Target, a DUF3015 domain-containing protein from a Bdellovibrionales bacterium: MLGRIAVILCLSFSSSSWGQDFSCGLIMGLGPGLKLIHFQNQKVSGAKDFAFARSSVLLTRQMSSNLADDLDVLVHRAGGQNAYATGVMKEMAGQFQVLAKDEKKAYTLGGWKEIISDQGERLETIAGQYQELLNFVCAAPIKPEQGQCWGYWPRQAQ

Starting binder, a 122-residue nanobody: QVQLQESGGGLVQAGGSLRLSCAASGNIPSDNTMGWYRQAPGKEREFVAGITSRLAANYADSVKGRFTISRDNAKNTVYLQMNSLKPEDTAVYYCAVLQVIDVWDVEMYMYWGQGTQVTVSS

Modelled complex:
């Protein structure tokens, strides 16, 4: 985990020419935040307490707002490069904005758990978008001499 | 297990065309990238073109406008139409499948074919 973050950050900090070498490492850097919100949603799907379920919905909305902002920054930094990948990132940001701006309320534990389930469905859509982003960007792996990201180099399947 | 079988390589004169095919069989995830890589003698293997299951294509700068990648998802088969071939395109061309196993901690696997020789003569 830590080695992958350090390698991704190395690409982000070590290159003033942001171009082709940056794009796979940049995309891999989204993983930890996406994992956290996904894991949070799965954990709270079993909520047994009204206040906890309500707080969990609100937390997911805030995390979604933060992730939408992060994606907007990445889209801006891409500066029009990788039009397809940028489009997928914009779609992901839009999905997070839907989560962030949802104002539904519930008056029962079951009602809040329905909202948690609805949040989970949208997060699953975002996971599919993230997989497409990885599939597209990371097919051209970064060479070892160009500041590799840890775990980026595809392993030979056996 | 994933098995990849390339075909379509050969000898062609500069300016000519070839079409490579690669059929994938075995346990192939529905959401993947299929692609072509090449290795000339004394050089490292390099990316040529890739295409996702959603048919998004990406190309190395050296082949843009001359090569076209396509795929048939029902047959798990990827194609590379190579036009306006140059002697510099001479290489062993490898079919590959990239699979992202874990999107959260990003684990990726690459399955390789045996390769097919493309030789472009002057």
């Amino acid at each position: 985990m830590l080695g992958r973050i350090a390698v991704i950050l190395c690409l982000s900090f070590s290159s003033s020419s942001w171009g082709q070498d940056f794009s796979c490492g940049l995309i891999m850097g989204l993983g930890p935040g996406l994992k956290l919100i996904h894991f949070q949603n799965q954990k709270v799907s079993g909520a047994k307490d009204f206040a906890f379920a309500r707080s969990s919905v609100l937390l997911t909305r805030q995390m979604s707002s933060n992730l939408a902002d992060d994606l907007d920054v990445l889209v801006h930094r891409a500066g029009g490069q990788n039009a397809y990948a940028t489009g997928v990132m914009k779609e992901m940001a839009g999905q997070f904005q839907v989560l962030a701006k949802d104002e539904k309320k519930a008056y029962t534990l079951g009602g809040w758990k329905e909202i948690i389930s609805d949040q989970g469905e949208r997060l699953e859509t975002i996971a599919g978008q993230y997989q497409e982003l990885l599939n597209f960007v990371c097919a051209a792996p970064i060479k070892p001499e160009q500041g590799q990201c840890w775990g980026y180099w595809p392993r030979q399947a056996q | 297990q994933v098995q990849l079988q390339e075909s379509g390589g050969g000898l062609v004169q500069a300016g000519g065309s070839l079409r490579l095919s690669c059929a994938a069989s075995g346990n192939i995830p529905s959401d993947n990238t299929m692609g072509w890589y090449r290795q000339a003698p004394g050089k490292e293997r390099e990316f040529v073109a890739g295409i996702t299951s959603r048919l998004a294509a990406n190309y190395a700068d050296s082949v843009k406008g001359r090569f076209t990648i396509s795929r048939d998802n029902a047959k798990n088969t990827v194609y590379l139409q190579m036009n306006s071939l140059k002697p510099e395109d001479t290489a062993v061309y490898y079919c590959a499948v990239l699979q992202v196993i874990d999107v959260w901690d990003v684990e990726m696997y690459m399955y390789w074919g045996q390769g097919t020789q493309v030789t472009v003569s002057s």

The site is largely helical. The binder's CDR1 and CDR2 loops sit around target Glu132, Asn135 and Phe136, while its framework meets the target loop at Ala139. CDR3 spans target Met28, Lys35, Leu134 and Cys138 and reaches the target's C-terminal tail.

All structures and binding outcomes here are computed predictions, not experimental measurements. Numbering is sequential along each chain rather than by an antibody scheme. Each mutant is compared with the parent sequence, the best binder design so far.

## Mutant 1

Q: Does Asp105Glu make a better or a worse predicted binder?

A: A better one, and it becomes the parent sequence. This CDR3 residue keeps its salt bridge to target Lys35 and now also packs against it. The extra methylene probably eases that reach, although neighboring CDR3 contacts also rearrange.

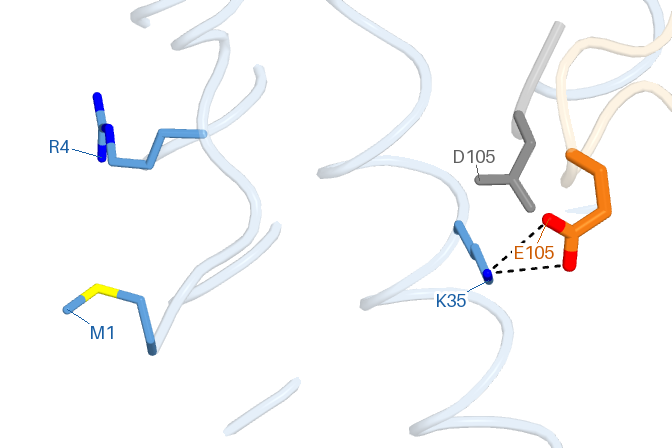
Asp105Glu, with the old side chain gray, the new one orange, and target Met1, Arg4 and Lys35 blue. The close-ups each come from a single predicted structure, whose polar contacts are dashed; the discussion ignores those that don't recur across predictions.

## Mutant 2

Q: Is Tyr109Thr + Met110His expected to increase affinity?

A: No; a decrease is expected, so the parent sequence stays. Neither CDR3 residue has a lasting target contact beforehand. Thr109 gains none, and His110 only grazes target Cys138 and Ala139. The contacts do not explain the decline.

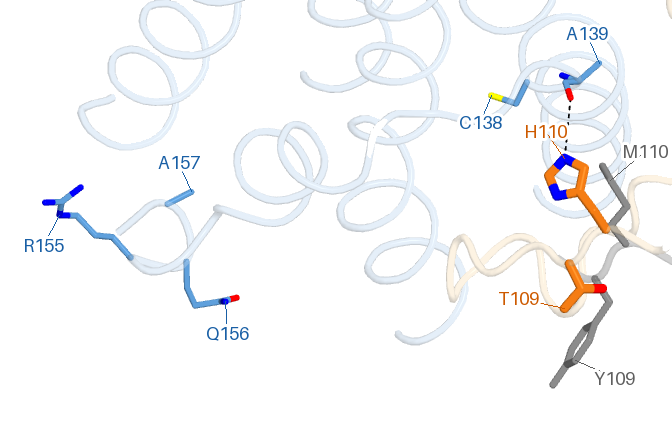
Tyr109Thr + Met110His with target Cys138, Ala139 and Arg155 to Ala157.

## Mutant 3

Q: Does Leu98Phe + Met110His improve predicted binding, or is it a liability?

A: It improves predicted binding, and both CDR3 substitutions carry forward. Phe98 covers target Asn135, Cys138 and Ala139 as leucine does, while His110 gains a hydrogen bond to the target Ala139 backbone in a shifted pose. The broader ring and new bond may cooperate, but neither can be credited alone.

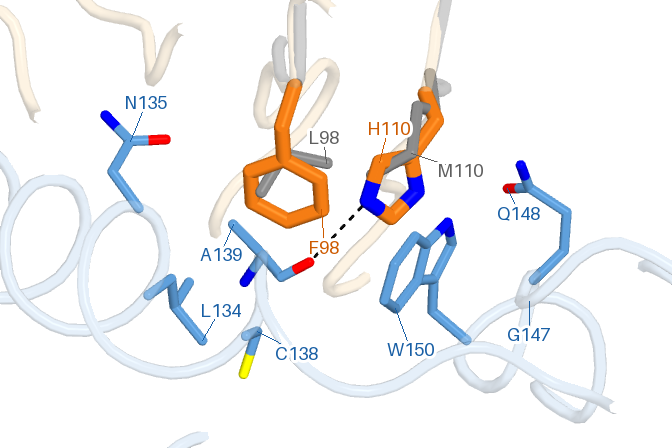
Leu98Phe + Met110His near target Asn135, Cys138 and Ala139, with the old binder overlaid on the new pose.

## Mutant 4

Q: Is Phe98Trp + Trp104Tyr harmful or helpful to the modelled complex?

A: Very harmful, and the pair is dropped. In CDR3, Trp98 bonds to the backbone of target Cys138 but stops packing against target Asn135 and Cys138. Tyr104 adds a hydrogen bond to target His38 while losing target Phe39 and Ala127. Binder Tyr37 also switches backbone partners, so the bulky Trp98 may be disturbing its surroundings.

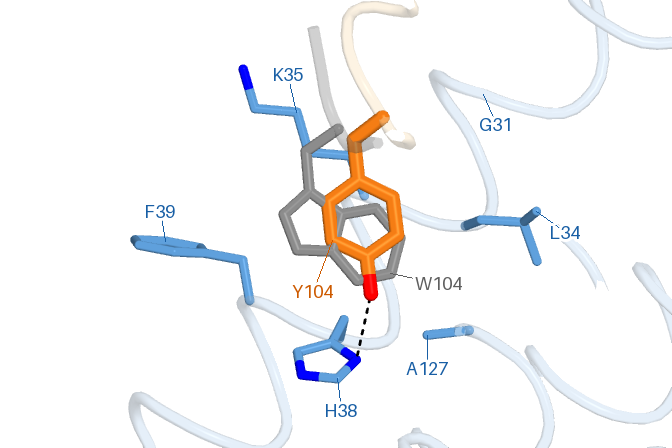
Trp104Tyr with target Leu34, Lys35, His38, Phe39 and Ala127.

## Mutant 5

Q: Would you expect a better or a worse binder from Thr52Ile?

A: A far worse one is predicted, so Thr52 stays. Its hydroxyl links CDR2 to target Glu132 through a hydrogen bond that isoleucine cannot make. Ile52 reaches target Tyr84, but the pose moves and Phe98 leaves target Asn135 and Cys138. The small polar residue probably helps seat the binder.

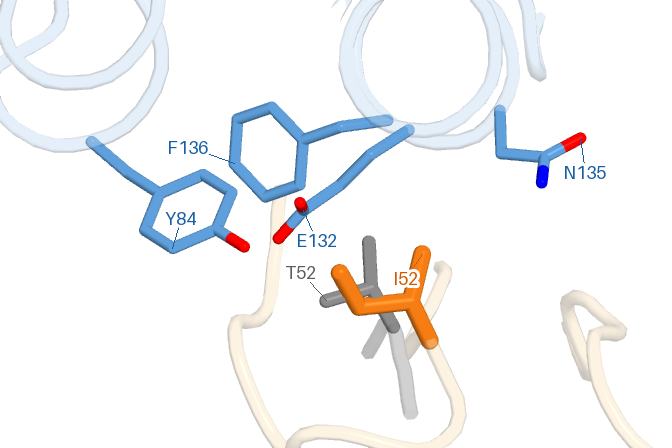
Thr52Ile among target Tyr84, Glu132, Asn135 and Phe136.

## Mutant 6

Q: Is Thr33Ser + Phe98Val expected to raise affinity?

A: No; a large fall is expected, and neither is kept. Ser33 preserves the CDR1 hydrogen bond to the target Asn135 backbone. Val98 retains target Ala139 but loses target Asn135 and Cys138, making reduced CDR3 packing a plausible cause, though serine may contribute.

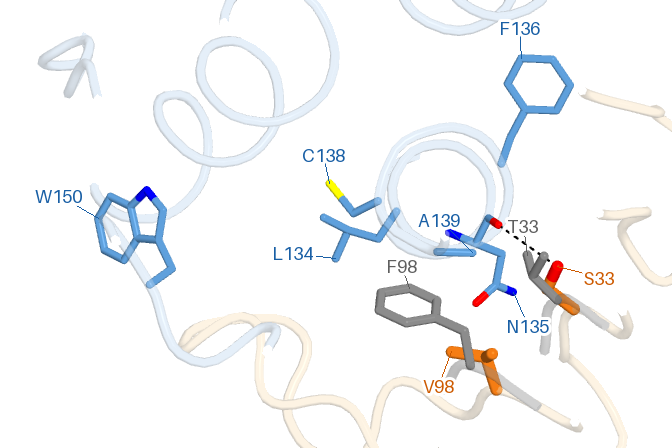
Thr33Ser + Phe98Val beside target Asn135, Cys138 and Ala139.

## Mutant 7

Q: Is Phe98Tyr an improvement or a liability for computed binding?

A: A liability, so Phe98 remains. Tyrosine keeps the same packing partners and adds a hydrogen bond to the target Cys138 backbone. That bond may not repay the cost of stripping water from the hydroxyl.

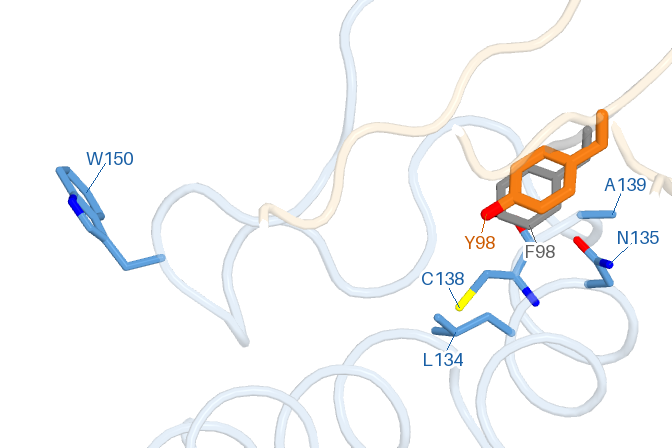
Phe98Tyr with target Asn135, Cys138, Ala139 and Trp150.

## Mutant 8

Q: Does Phe98Ser + Glu105Asp harm or help the predicted complex?

A: It harms it greatly and is discarded. Serine holds none of the ring's contacts, the pose shifts, and His110 loses its backbone bond to target Ala139. Asp105 still pairs with target Lys35, so the missing ring is the likelier main cause, although the favorable change of mutant 1 is also undone.

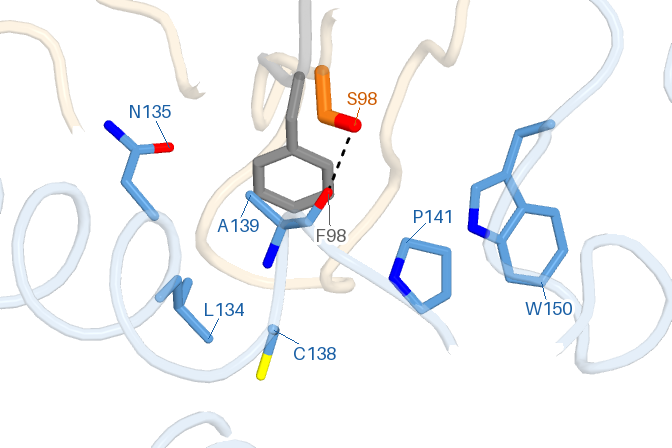
Phe98Ser with target Asn135, Cys138, Ala139 and Pro141.

## Mutant 9

Q: Is the predicted binder better or worse with Glu107Lys + His110Glu?

A: Far worse; the parent sequence stands. CDR3 position 107 has no stable target contact with either charge. Glu110 loses histidine's bond to the target Ala139 backbone, and as the binder moves, Phe98 and Met108 leave target Cys138. A carboxylate cannot donate a hydrogen bond to a backbone carbonyl, which may explain part of the loss.

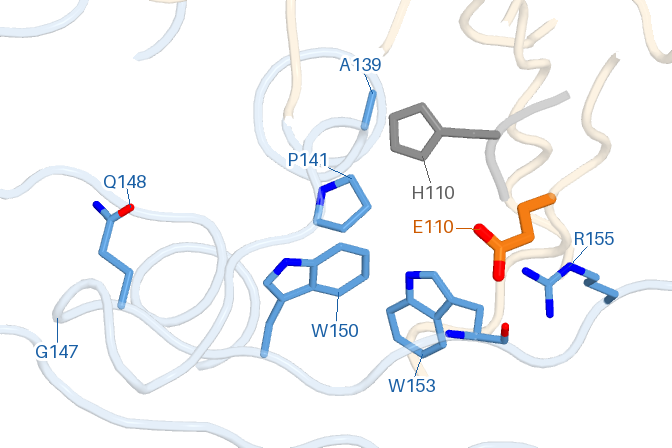
His110Glu with target Ala139, Pro141, Trp150 and Trp153.

## Mutant 10

Q: Should we expect higher affinity from Thr33Tyr?

A: No; lower affinity is expected, and Thr33 stays. The ring lies against target Asn135, Phe136 and Ala139 but gives up threonine's bond to the target Asn135 backbone. Binder Arg54 also loses its salt bridge to target Glu132. Extra CDR1 packing seems a poor exchange for these polar links.

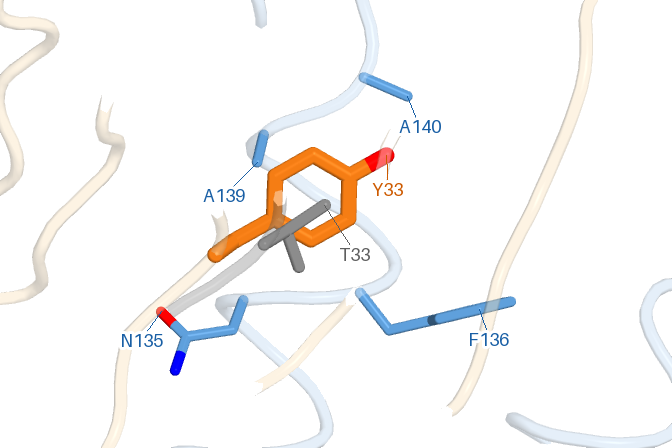
Thr33Tyr beside target Asn135, Phe136, Ala139 and Ala140.

## Mutant 11

Q: Does Val100Tyr + Tyr109Asn improve modelled binding, or is it a liability?

A: It is a large liability and is not kept. In CDR3, Tyr100 retains valine's contact with target Leu134 and adds target Gln131, Asn135 and Trp153, while position 109 only brushes the tail either way. However, the pose changes, and Phe98 and Met108 lose target Cys138. Accommodating the larger residue may displace more useful packing.

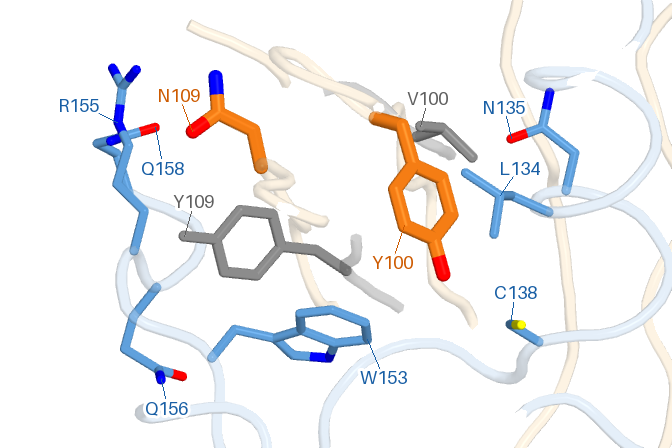
Val100Tyr + Tyr109Asn with target Leu134, Asn135, Trp153 and Gln156.

## Mutant 12

Q: Is Thr52Trp + Phe98Thr predicted to be harmful or helpful?

A: Very harmful, and both are dropped. No reliable pose emerges, so the new contacts are unknown. Tryptophan may crowd CDR2 where Thr52 bonds to target Glu132, while CDR3 loses the ring that covers target Cys138.

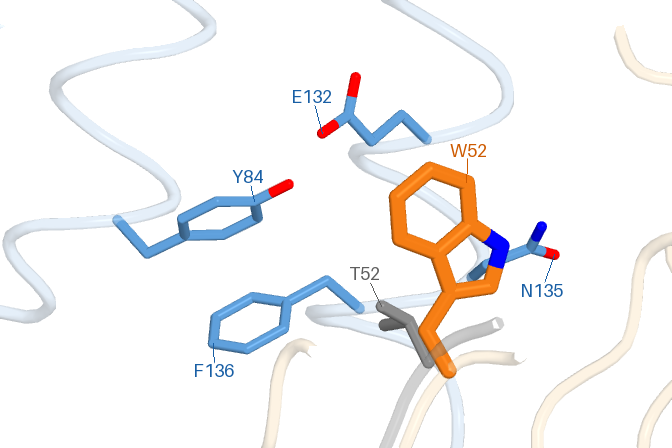
Thr52Trp with target Tyr84, Glu132, Asn135 and Phe136.

## Mutant 13

Q: Does Arg54Phe + Val103Thr give a better or a worse binder?

A: A far worse one is predicted, and neither carries forward. Phe54 in CDR2 still touches target Glu132 but cannot reproduce arginine's salt bridge, and nearby Thr52 loses its hydrogen bond to the same glutamate. In CDR3, Thr103 keeps valine's packing and adds a bond to target Gln131. The disruption of CDR2 is the likelier cause.

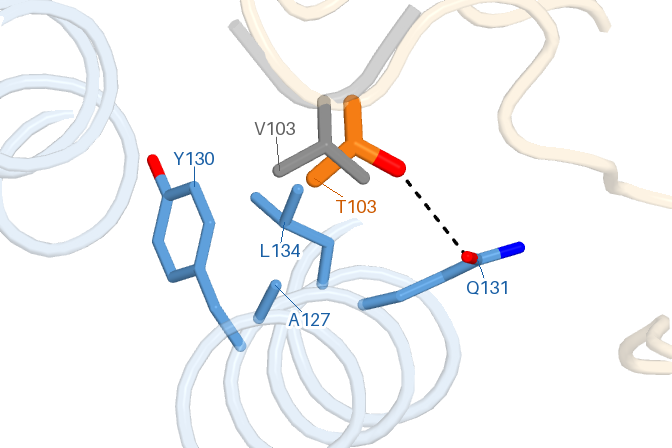
Val103Thr among target Ala127, Tyr130, Gln131 and Leu134.

## Mutant 14

Q: Is affinity expected to increase with Val106Trp + Met108Tyr?

A: No; it is expected to decrease, so the parent sequence stays. Both CDR3 residues gain backbone hydrogen bonds to the target's tail, and Tyr108 also bonds to target Glu145. Yet position 106 loses target Leu134, position 108 loses target Cys138, and His110 loses its bond to target Ala139. The new contacts appear to be worth less than those they replace.

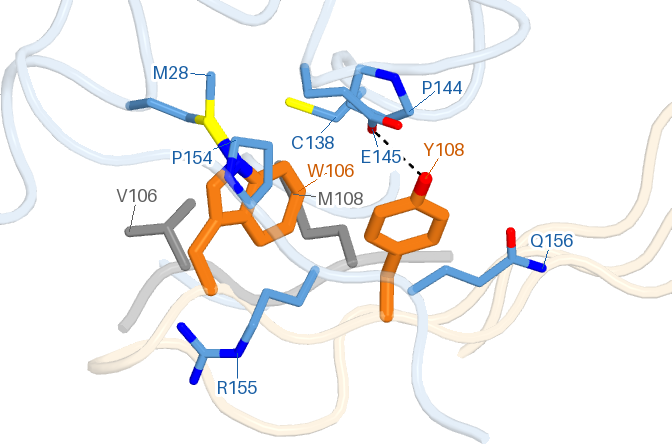
Val106Trp + Met108Tyr with target Met28, Cys138, Glu145, Pro154 and Arg155.

## Mutant 15

Q: Is Asp31Tyr + Met108Phe an asset or a liability for predicted binding?

A: A liability, and the pair is set aside. Tyr31 in CDR1 rests on target Gln131, which aspartate only skims. Phe108 extends beyond target Cys138 to a hydrophobic patch including target Cys24, Met28 and Leu134, while Trp104 loses target Phe39. With mostly added packing, the contacts offer no clear explanation.

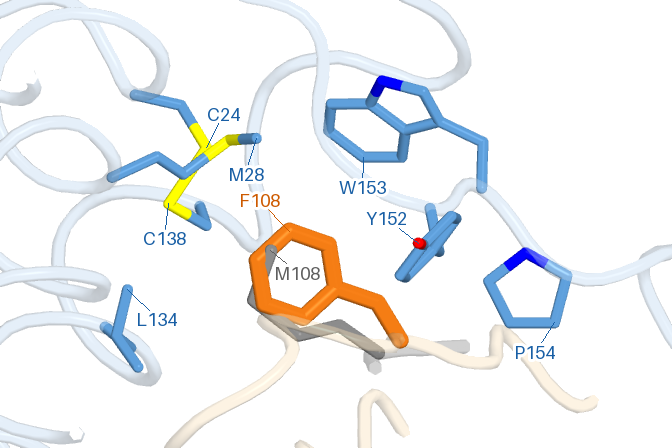
Met108Phe with target Cys24, Met28, Leu134, Cys138, Trp153 and Pro154.

## Mutant 16

Q: Is Met108Phe + Tyr109Arg harmful or helpful to the computed complex?

A: Neither; it is roughly neutral and is not adopted. Phe108 again reaches the hydrophobic patch, and Arg109 loses tyrosine's faint contact with target Gln156. Phe108 therefore seems tolerated, pointing toward Asp31Tyr as the problem in mutant 15, unless Arg109 offsets a cost here.

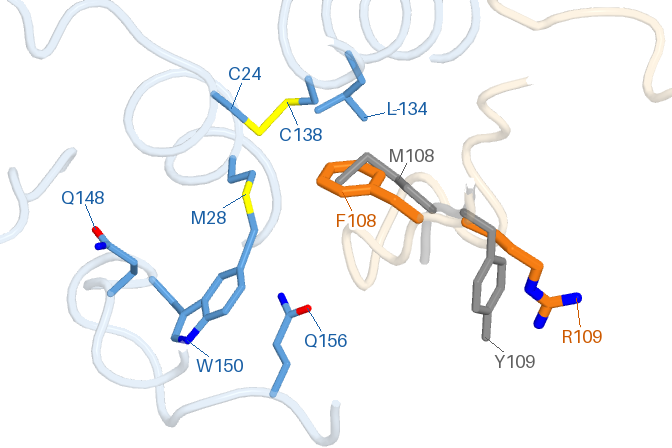
Met108Phe + Tyr109Arg with target Cys24, Met28, Leu134, Cys138 and Gln156.

## Mutant 17

Q: Does Trp104Tyr + Val106Leu make the predicted binder better or worse?

A: Better, and both join the parent sequence. Tyr104 gives up target Phe39 but keeps target Leu34, Lys35, His38 and Ala127, adding a hydrogen bond to the histidine. Leu106 retains target Met28 and Leu134 and gains target Tyr130. Either or both may improve the fit of CDR3. Since Tyr104 is acceptable here, Trp98 looks the likelier fault in mutant 4.

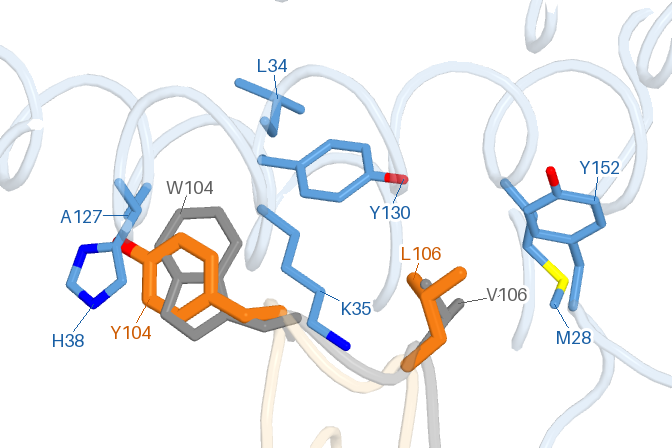
Trp104Tyr + Val106Leu with target Met28, Leu34, Lys35, His38, Ala127 and Tyr130.

## Mutant 18

Q: Is Ala57His + Tyr104Asn expected to strengthen binding?

A: No; much weaker binding is expected, and neither is kept. CDR2 position 57 scarcely meets target Phe136 before or after. Asn104 loses the ring's packing and its bond to target His38, leaving a light touch on target Lys35. A short polar side chain probably cannot span this surface.

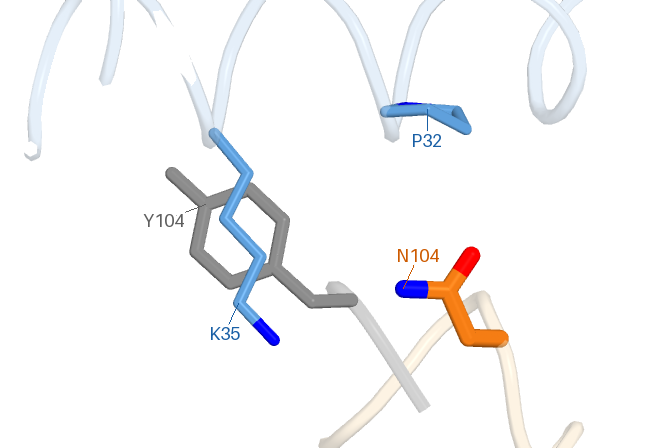
Tyr104Asn near target Pro32 and Lys35, with the old binder overlaid on the new pose.

## The final design and what the target favors

The best design overall is mutant 17: QVQLQESGGGLVQAGGSLRLSCAASGNIPSDNTMGWYRQAPGKEREFVAGITSRLAANYADSVKGRFTISRDNAKNTVYLQMNSLKPEDTAVYYCAVFQVIDVYELEMYHYWGQGTQVTVSS

It carries Leu98Phe + Trp104Tyr + Asp105Glu + Val106Leu + Met110His, all in CDR3. It is predicted to bind far better than the starting nanobody, with a confidently modelled interface.

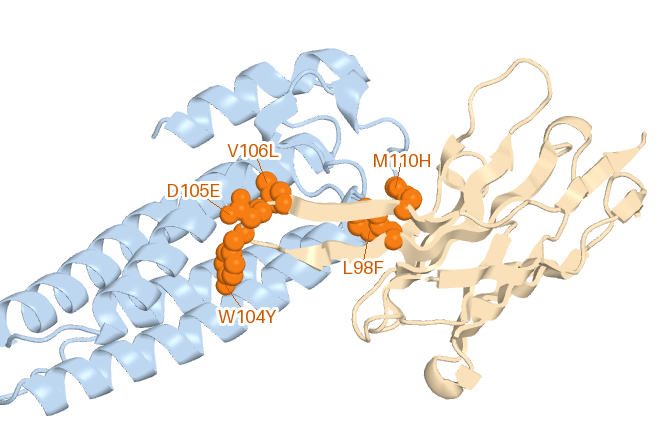
The final complex, with the target pale blue, the binder pale orange and side chains that differ from the start as orange spheres.

The predictions favor a binder seated closely on the target stretch from Glu132 to Ala139. Binder position 98 does best with phenylalanine: tyrosine fares worse, and every pair that replaces it with tryptophan or a small residue fares far worse. Around that ring, the favored side chains are hydrogen-bond donors, with Thr33 meeting the target Asn135 backbone, and Tyr37 and His110 the target Ala139 backbone. Small, polar Thr52 and positive Arg54 suit target Glu132.

Elsewhere in CDR3, the predictions favor an aromatic residue at 104 beside target His38, glutamate at 105 for target Lys35, and moderately sized hydrophobic residues at 100, 106 and 108 around target Leu134. They argue against giving up the threonine hydroxyls, placing an acid at 110, or adding bulk that pulls the binder away from target Cys138 and Ala139, even when it brings new contacts elsewhere.